Designing a minibinder for primosomal replication protein N

The target is primosomal replication protein N from a Betaproteobacteria bacterium.

Target sequence: MGPESNSVSLQAVLLSMQSLRYTPGGVAMIDAVLSHRSTQREGGHPRQVELDMSARFADRAAEQLSRTPLGSVLRVQGFLAPRRRGSKSVLLHVTEFQQDPTPASLSGSV

Starting binder sequence: QFKLSKKGRKGLSPREREILEQAEINFELWVKRDPNQIEELRALKAKKGGRLSYQDLEDFLYEPVKPKSMSPKDYEIFMRLFIQILKEWINSQ

Structure prediction before any mutation:
């Protein structure tokens, strides 16, 4: 039994998304950018983290994302893979996500 | 127009010819369904000096998921043939 674990959980703002497209096998796809900002603890000290993550949503997740407003806060689950074979650039492959409720401060602008 | 040329068909086994039929169907659908992706591909072709290699196209497509209905061996054949069709098509444009 070798290592199978490749799991990422991230809470992020849906910053942008590309048009829905399809693979040669007919799978729906959307590439998107997720913006994450947090304070983490590292060696007992706070560390500010600002991260824009390239993400790919496939099939059902792509269809769900296409109905999701930009600026929504998402909790995503997925795995990491190279953007292409041999690349050091990684892409988050989102397998599922939930939209968090809109924060009161943002909804007050309506 | 969305079919592999006679030259490209040369030497294909009967199994490969069966898979080719599906690849040609999928290729036509793929071209017609996603015009934005085709414009990206044309831009890549221009950047590469007007011709795309098999490797350029394999890198461009980066298929994330094999269909469950297709064995790994058949999927490899399908993708190879799809890329050959695409290569002939884009380089003739």
């Amino acid at each position: 039994m070798g290592p199978e674990s490749n799991s990422v959980s991230l809470q992020a703002v849906l910053l942008s998304m590309q048009s829905l497209r399809y693979t040669p096998g007919g799978v729906a796809m959307i590439d998107a950018v997720l913006s994450h900002r947090s304070t983490q603890r590292e060696g007992g000290h706070p560390r500010q983290v600002e991260l824009d993550m390239s993400a790919r949503f496939a099939d059902r997740a792509a269809e769900q994302l296409s109905r999701t407003p930009l600026g929504s806060v998402l909790r995503v689950q997925g795995f990491l893979a190279p953007r292409r074979r041999g690349s050091k650039s990684v892409l988050l492959h989102v397998t599922e996500f939930q939209q968090d409720p809109t924060p009161a401060s943002l909804s007050g602008s309506v | 127009q969305f079919k592999l040329s006679k030259k490209g068909r040369k030497g294909l086994s009967p199994r490969e010819r069966e898979i080719l039929e599906q690849a040609e169907i999928n290729f036509e659908l793929w071209v017609k369904r996603d015009p934005n992706q085709i414009e990206e591909l044309r831009a890549l072709k221009a950047k590469k000096g007007g011709r795309l290699s098999y490797q350029d196209l394999e890198d461009f497509l980066y298929e994330p998921v094999k269909p469950k209905s297709m064995s790994p061996k058949d999927y490899e054949i399908f993708m190879r043939l799809f890329i050959q069709i695409l290569k002939e098509w884009i380089n003739s444009q």

All structures and binding effects described here are computed predictions, not measurements.

Problem: What happens when D34N replaces an aspartate with asparagine in the loop after the binder's first helix?

Solution: Predicted affinity increases greatly. Binder D34 rests against target R21, whereas N34 lies against target Y22 and hydrogen bonds to its backbone. Asparagine has about the same shape as aspartate but can donate a hydrogen bond, which may suit the exposed backbone of this target strand. Binder E63 also gains salt bridges with target R21 and R56, so the benefit may not be entirely local. D34N is carried into the parent sequence, the best design so far, against which each new variant is compared.

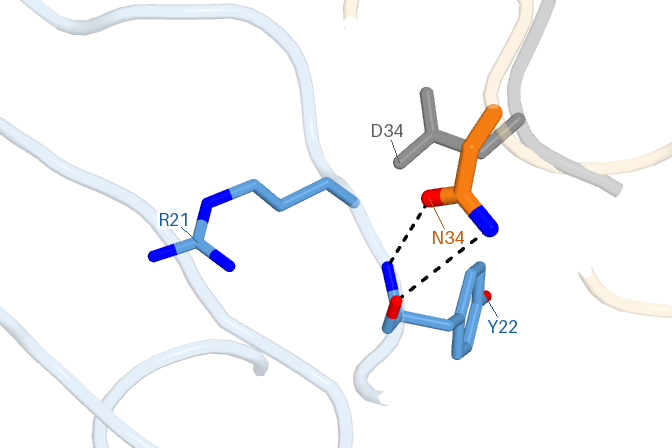
D34N beside target R21 and Y22, with the old side chain in gray, the new one in orange and target residues in blue. These views use one predicted model apiece and draw its polar contacts as dashes; the text counts only contacts that most of the models share.

Problem: How does the binder respond to K6E, a charge reversal in a loop near its N-terminus?

Solution: Predicted affinity is essentially unchanged. Neither lysine nor glutamate makes a lasting contact with the target, which probably explains why the sign of the charge matters so little. The parent sequence keeps K6.

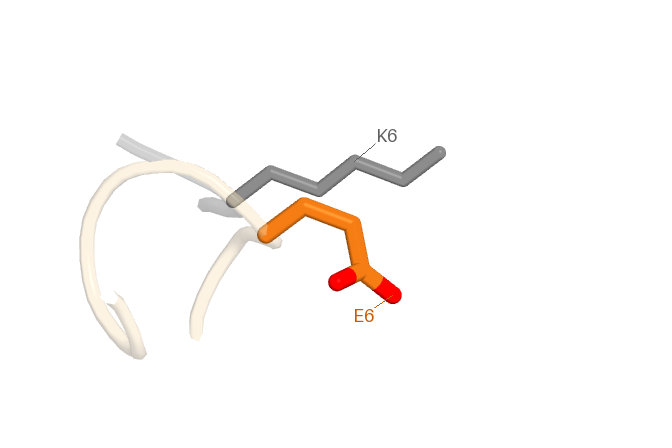
K6E, with no target residue near enough to be drawn.

Problem: What does K68A do in the loop between the binder's third and fourth helices?

Solution: It leaves predicted affinity about the same. Binder K68 only grazes target D59, and alanine loses that touch. Opposite charges can attract, but this pair seems too loosely associated to contribute much. K68 stays.

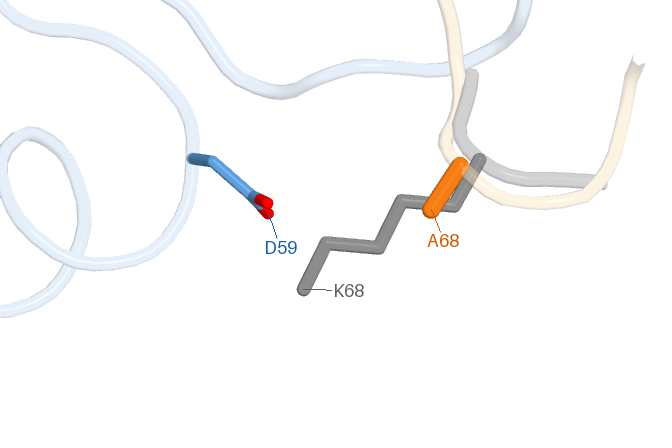
K68A near target D59.

Problem: What follows from F78A, which removes an aromatic ring from the binder's fourth helix?

Solution: Predicted affinity decreases sharply. Binder F78 lies against target P24 and G25, and with alanine the binder can no longer be placed on the target with confidence. Proline and glycine offer a compact surface that a flat ring can cover well, and a methyl group is probably too small to take its place. The mutation is discarded.

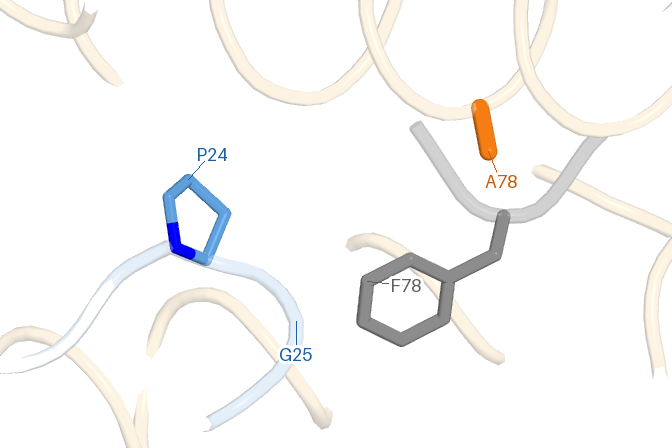
F78A beside target P24 and G25.

Problem: How does Y62H, in the loop just after the binder's third helix, compare with the parent sequence?

Solution: The two are about level in predicted affinity. Binder Y62 leans on target R83, R84 and R85, while the smaller histidine keeps only R84. Binder E63 loses its salt bridges and its contact with target T23, but binder W30 now meets T23, and binder P64 meets target T23 and P24. These gains and losses may offset each other. The variant is not adopted.

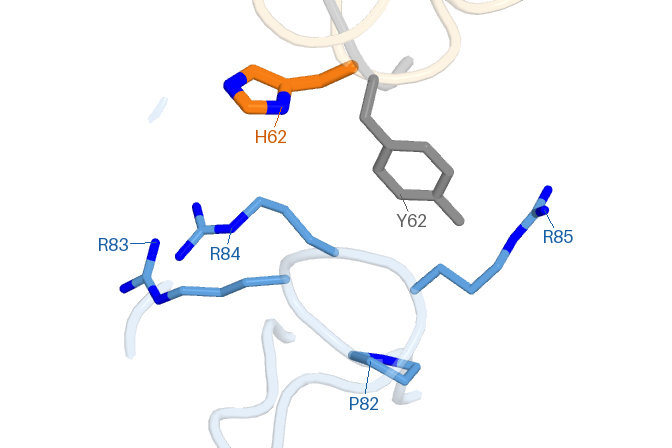
Y62H with target P82, R83, R84 and R85.

Problem: What is the effect of N26V in the binder's first helix?

Solution: There is a large decrease in predicted affinity. Binder N26 hydrogen bonds to the backbone of target P24, and the valine variant has no reliably modelled binding position. Valine's side chain cannot form that bond, and its branched shape is also less suited to a helix. Either could contribute, and N26 is retained.

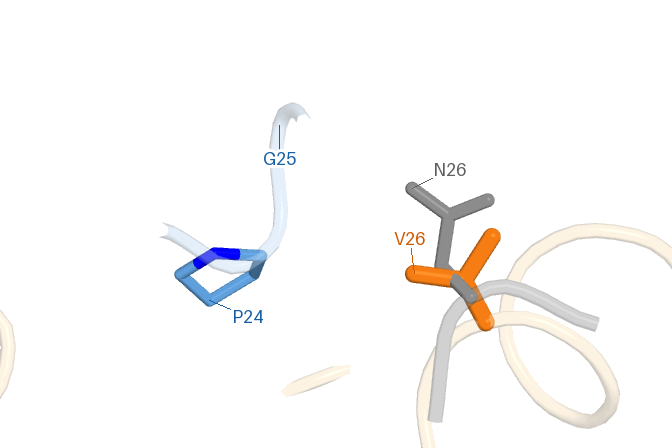
N26V beside target P24 and G25.

Problem: What happens when Y62D puts a negative charge at binder position 62?

Solution: Predicted affinity hardly moves. Aspartate only brushes target R84 and R85, where tyrosine has fuller contact with R83 through R85. No salt bridge appears despite the nearby arginines. Together with the histidine variant, this suggests that the large tyrosine ring is dispensable. The parent sequence remains as it is.

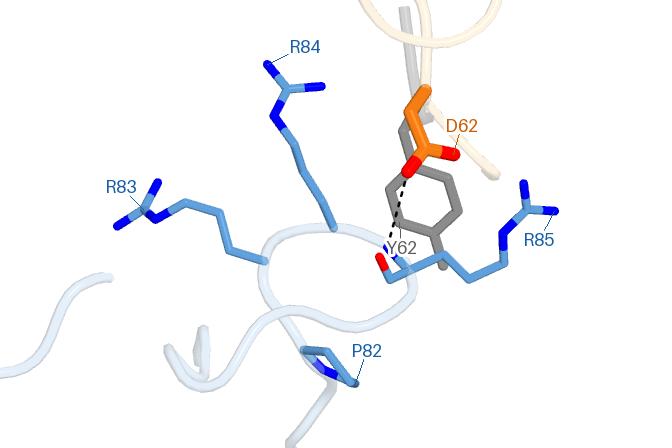
Y62D with target P82, R83, R84 and R85.

Problem: What does the neighboring loop mutation E63A do?

Solution: Predicted affinity decreases. Binder E63 forms salt bridges with target R21 and R56 and rests against target T23 and M29, while alanine holds no lasting contact. Removing an acidic side chain from an arginine-rich surface is a plausible cause, although the lost packing could also matter. E63 stays.

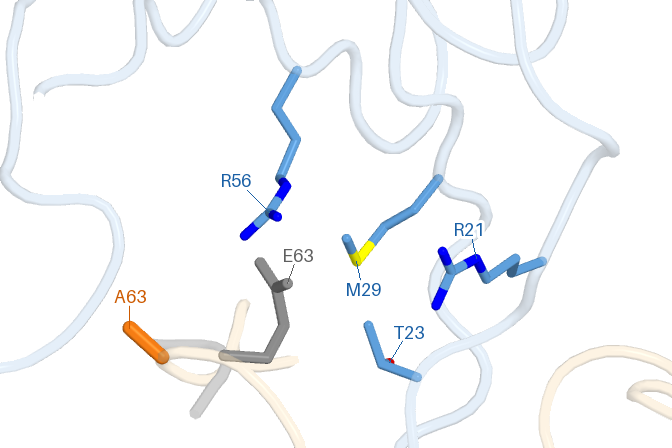
E63A with target R21, T23, M29 and R56.

Problem: And what about E63D, which shortens the same binder side chain but keeps its charge?

Solution: This time predicted affinity holds steady. Aspartate touches target T23 but gives up both salt bridges and the contact with M29. Those particular pairings therefore seem unnecessary, and the contrast with alanine suggests that a negative charge in the vicinity, or some remaining contact, is enough. The parent sequence keeps glutamate.

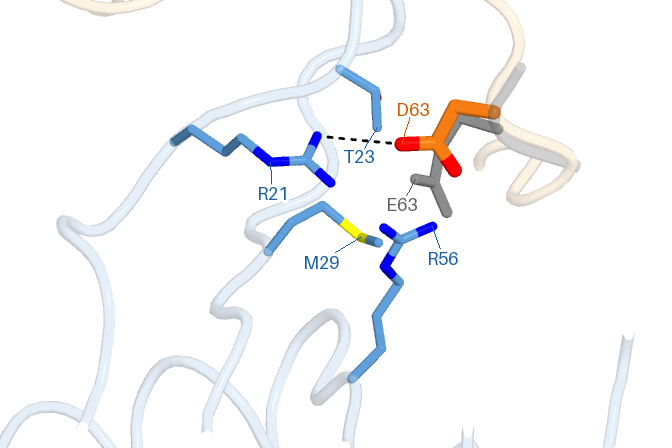
E63D with target R21, T23, M29 and R56.

Problem: How does L61A, in the binder's third helix, affect the complex?

Solution: No clear change in predicted affinity results. Binder L61 sits against target P24, which alanine scarcely reaches. Binder Y62 also loses its contact with target R84, and binder E63 loses its salt bridges. The contacts do not explain why these losses are tolerated, but leucine appears to be a secondary partner for the proline. L61A is not carried forward.

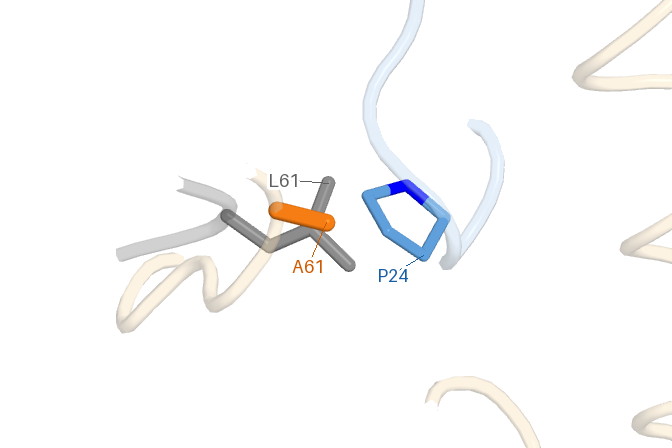
L61A beside target P24.

Problem: What comes of Q37D, which adds an acidic residue to the binder's second helix?

Solution: Predicted affinity stays roughly where it is. Binder Q37 just skims target R21 and Y22, whereas D37 forms a salt bridge with R21. Binder E40 gains a salt bridge with target R84, the backbone of binder F60 hydrogen bonds to R84, and binder D59 meets target R85. However, binder E63 loses its links to target R21, T23 and R56. The variant may simply exchange one set of interactions for another, and Q37 stays.

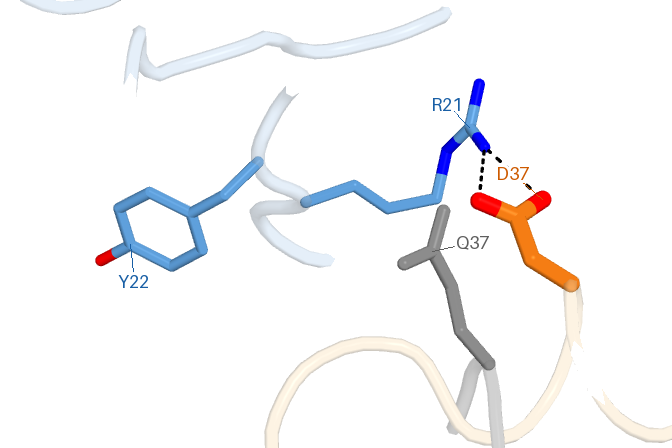
Q37D beside target R21 and Y22.

Problem: What happens with F82Q, an aromatic-to-polar mutation in the binder's fourth helix?

Solution: A steep decrease in predicted affinity follows. Glutamine still touches target P24, as phenylalanine does. Elsewhere, binder N34 stops resting against target Y22, and binder V65 gains contact with target A58. These shifts alone hardly explain so large an effect. A flexible polar side chain is probably a poor substitute for a nonpolar ring against proline, and it may also support the binder's core less well. F82 is retained.

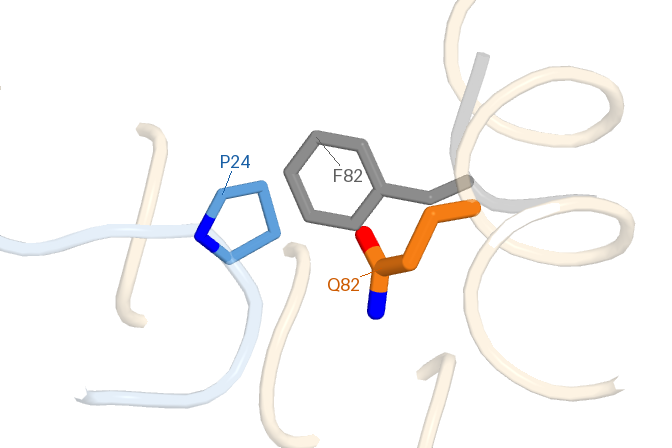
F82Q beside target P24.

Problem: What does E58A do in the binder's third helix?

Solution: It makes little difference to predicted affinity. Binder E58 has only a glancing contact with target R85, and alanine has no persistent contact at all. As with binder K68, a charge on the fringe of the interface seems to add little. The mutation is not kept.

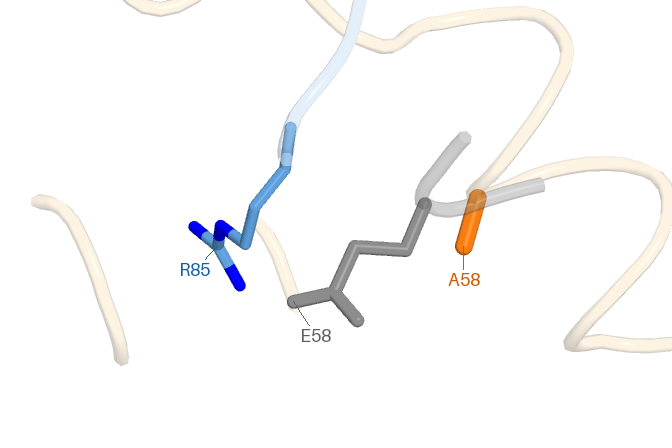
E58A near target R85.

Problem: How does the binder fare with N26D, which swaps an amide in its first helix for a carboxylate?

Solution: Predicted affinity decreases. The hydrogen bond from binder N26 to the backbone of target P24 disappears, leaving aspartate in only faint contact. Proline has no backbone NH, so its carbonyl needs a donor, which charged aspartate cannot supply. Since valine and aspartate both lack a side-chain donor, that bond is the likely common factor. The parent sequence keeps N26.

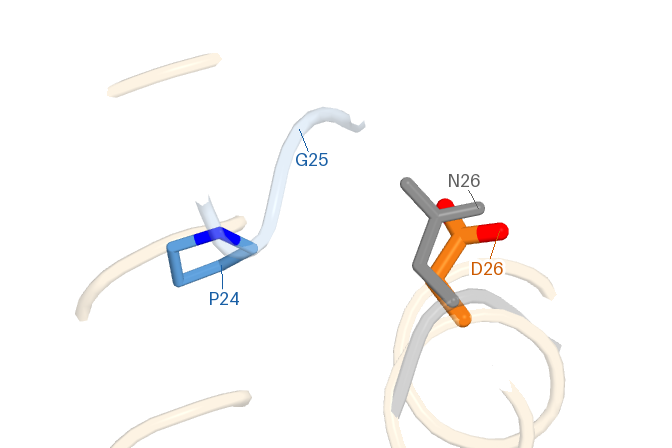
N26D beside target P24 and G25.

Problem: What is the result of W30Y, an exchange of aromatic residues in the binder's first helix?

Solution: Predicted affinity increases. Binder W30 hydrogen bonds to the backbone of target Y22 and lies against P24. Tyrosine gives up that bond but covers both target T23 and P24, and the backbone of binder D59 gains a hydrogen bond to target R84. The smaller ring may fit this turn of the target more closely, enough to outweigh the lost bond. W30Y joins D34N in the parent sequence.

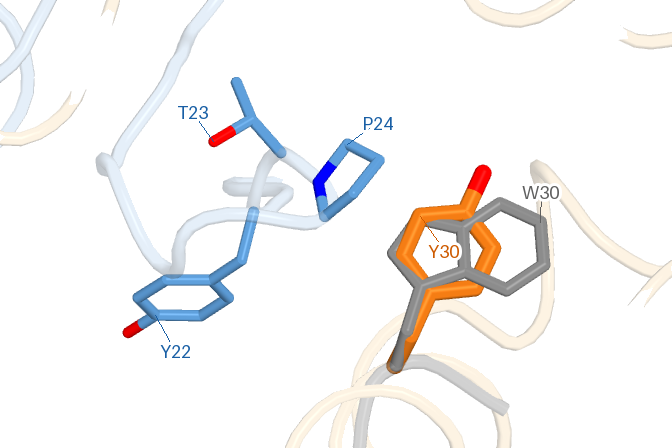
W30Y with target Y22, T23 and P24.

Problem: What happens when M79R introduces a positive charge into the binder's fourth helix?

Solution: Predicted affinity is much the same as before. Binder M79 touches target P24, while arginine has no stable contact with the target. The methionine seems to be a minor contributor, unlike binder F78 and F82 in the same helix, and the long arginine may be able to point toward solvent. M79 stays.

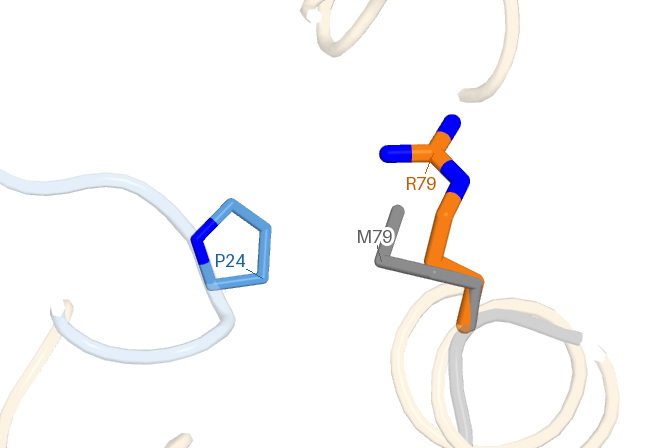
M79R near target P24.

Problem: What does Y62N do in the binder loop that follows the third helix?

Solution: The variant shows an increase in predicted affinity. In this parent sequence, binder Y62 leans on target R84 and R85. Asparagine keeps the R84 contact and adds a hydrogen bond to the backbone of target R83. Binder E63 leaves target T23, M29 and R56 and forms a salt bridge with R85, while binder P64 settles against target T23 and P24. Neither histidine nor aspartate makes that backbone bond, so it may be what sets asparagine apart, although those variants were tested before W30Y was present. Y62N is carried forward.

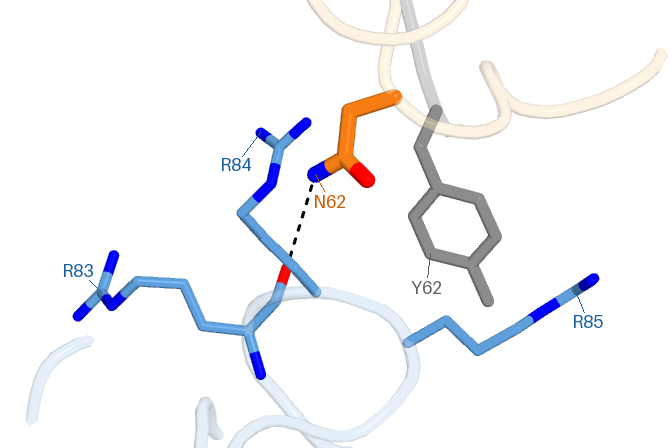
Y62N with target R83, R84 and R85.

Problem: How does the binder respond to E63W, which places a bulky aromatic residue in the same loop?

Solution: Predicted affinity decreases by a wide margin. The salt bridge from binder E63 to target R85 is lost, and tryptophan finds no lasting contact in return. This fits the pattern from alanine and aspartate, in which only an acidic replacement is tolerated, and the added bulk may disturb the loop further. The mutation is discarded.

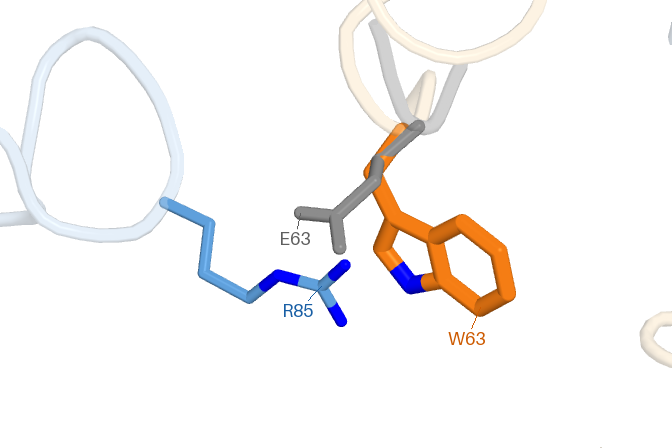
E63W near target R85.

Problem: What is the effect of N36I in the binder's second helix?

Solution: Predicted affinity shows no real change. Binder N36 hydrogen bonds to target S19, which isoleucine only grazes. This bond may be worth little because water can readily replace it. The parent sequence keeps N36.

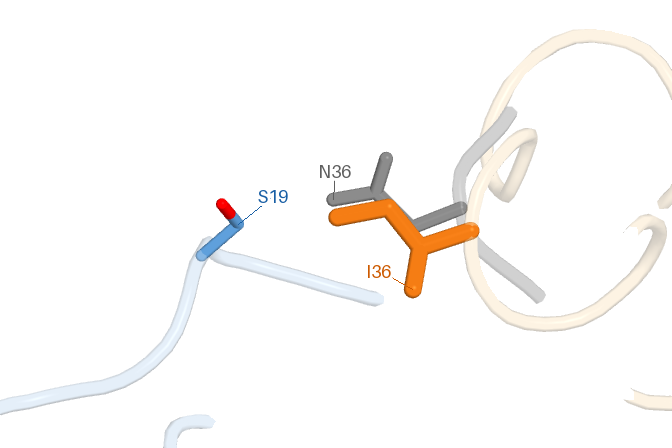
N36I beside target S19.

The best design overall is W30Y+D34N+Y62N. Its predicted affinity is far higher than that of the starting binder, and its interface is modelled with confidence.

Final binder sequence: QFKLSKKGRKGLSPREREILEQAEINFELYVKRNPNQIEELRALKAKKGGRLSYQDLEDFLNEPVKPKSMSPKDYEIFMRLFIQILKEWINSQ

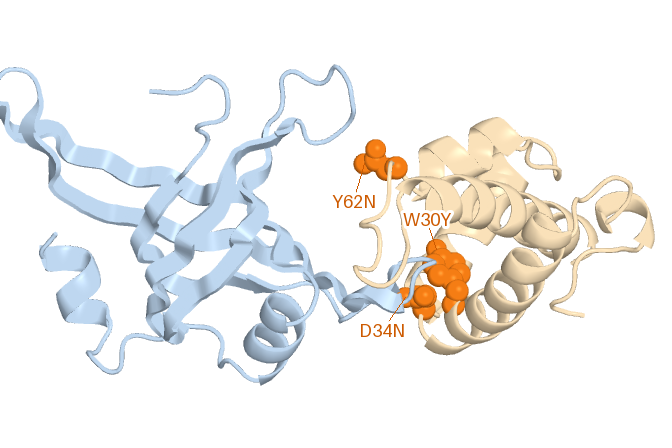
The final complex, with the target in pale blue, the binder in pale orange and the side chains that differ from the start as orange spheres.

For this target, the predictions favor a binder that surrounds the turn at target P24 and G25 with aromatic rings. Binder F78 and F82 carry much of that role, and tyrosine is preferred to tryptophan at binder position 30. They also favor asparagines that hydrogen bond to the target's backbone: binder N26 to target P24, binder N34 to target Y22 and binder N62 to target R83. Binder position 63 does best with an acidic side chain near the target's arginines, although its partner can vary.

Binder positions 6, 36, 37, 58, 61, 68 and 79 each tolerate the mutation tried, and an extra contact does not by itself raise predicted affinity. The changes to avoid, according to the predictions, are trading the rings at binder positions 78 and 82 for small or polar side chains, removing the hydrogen bond donor at 26, and replacing the acid at 63 with a nonpolar residue, especially a bulky one.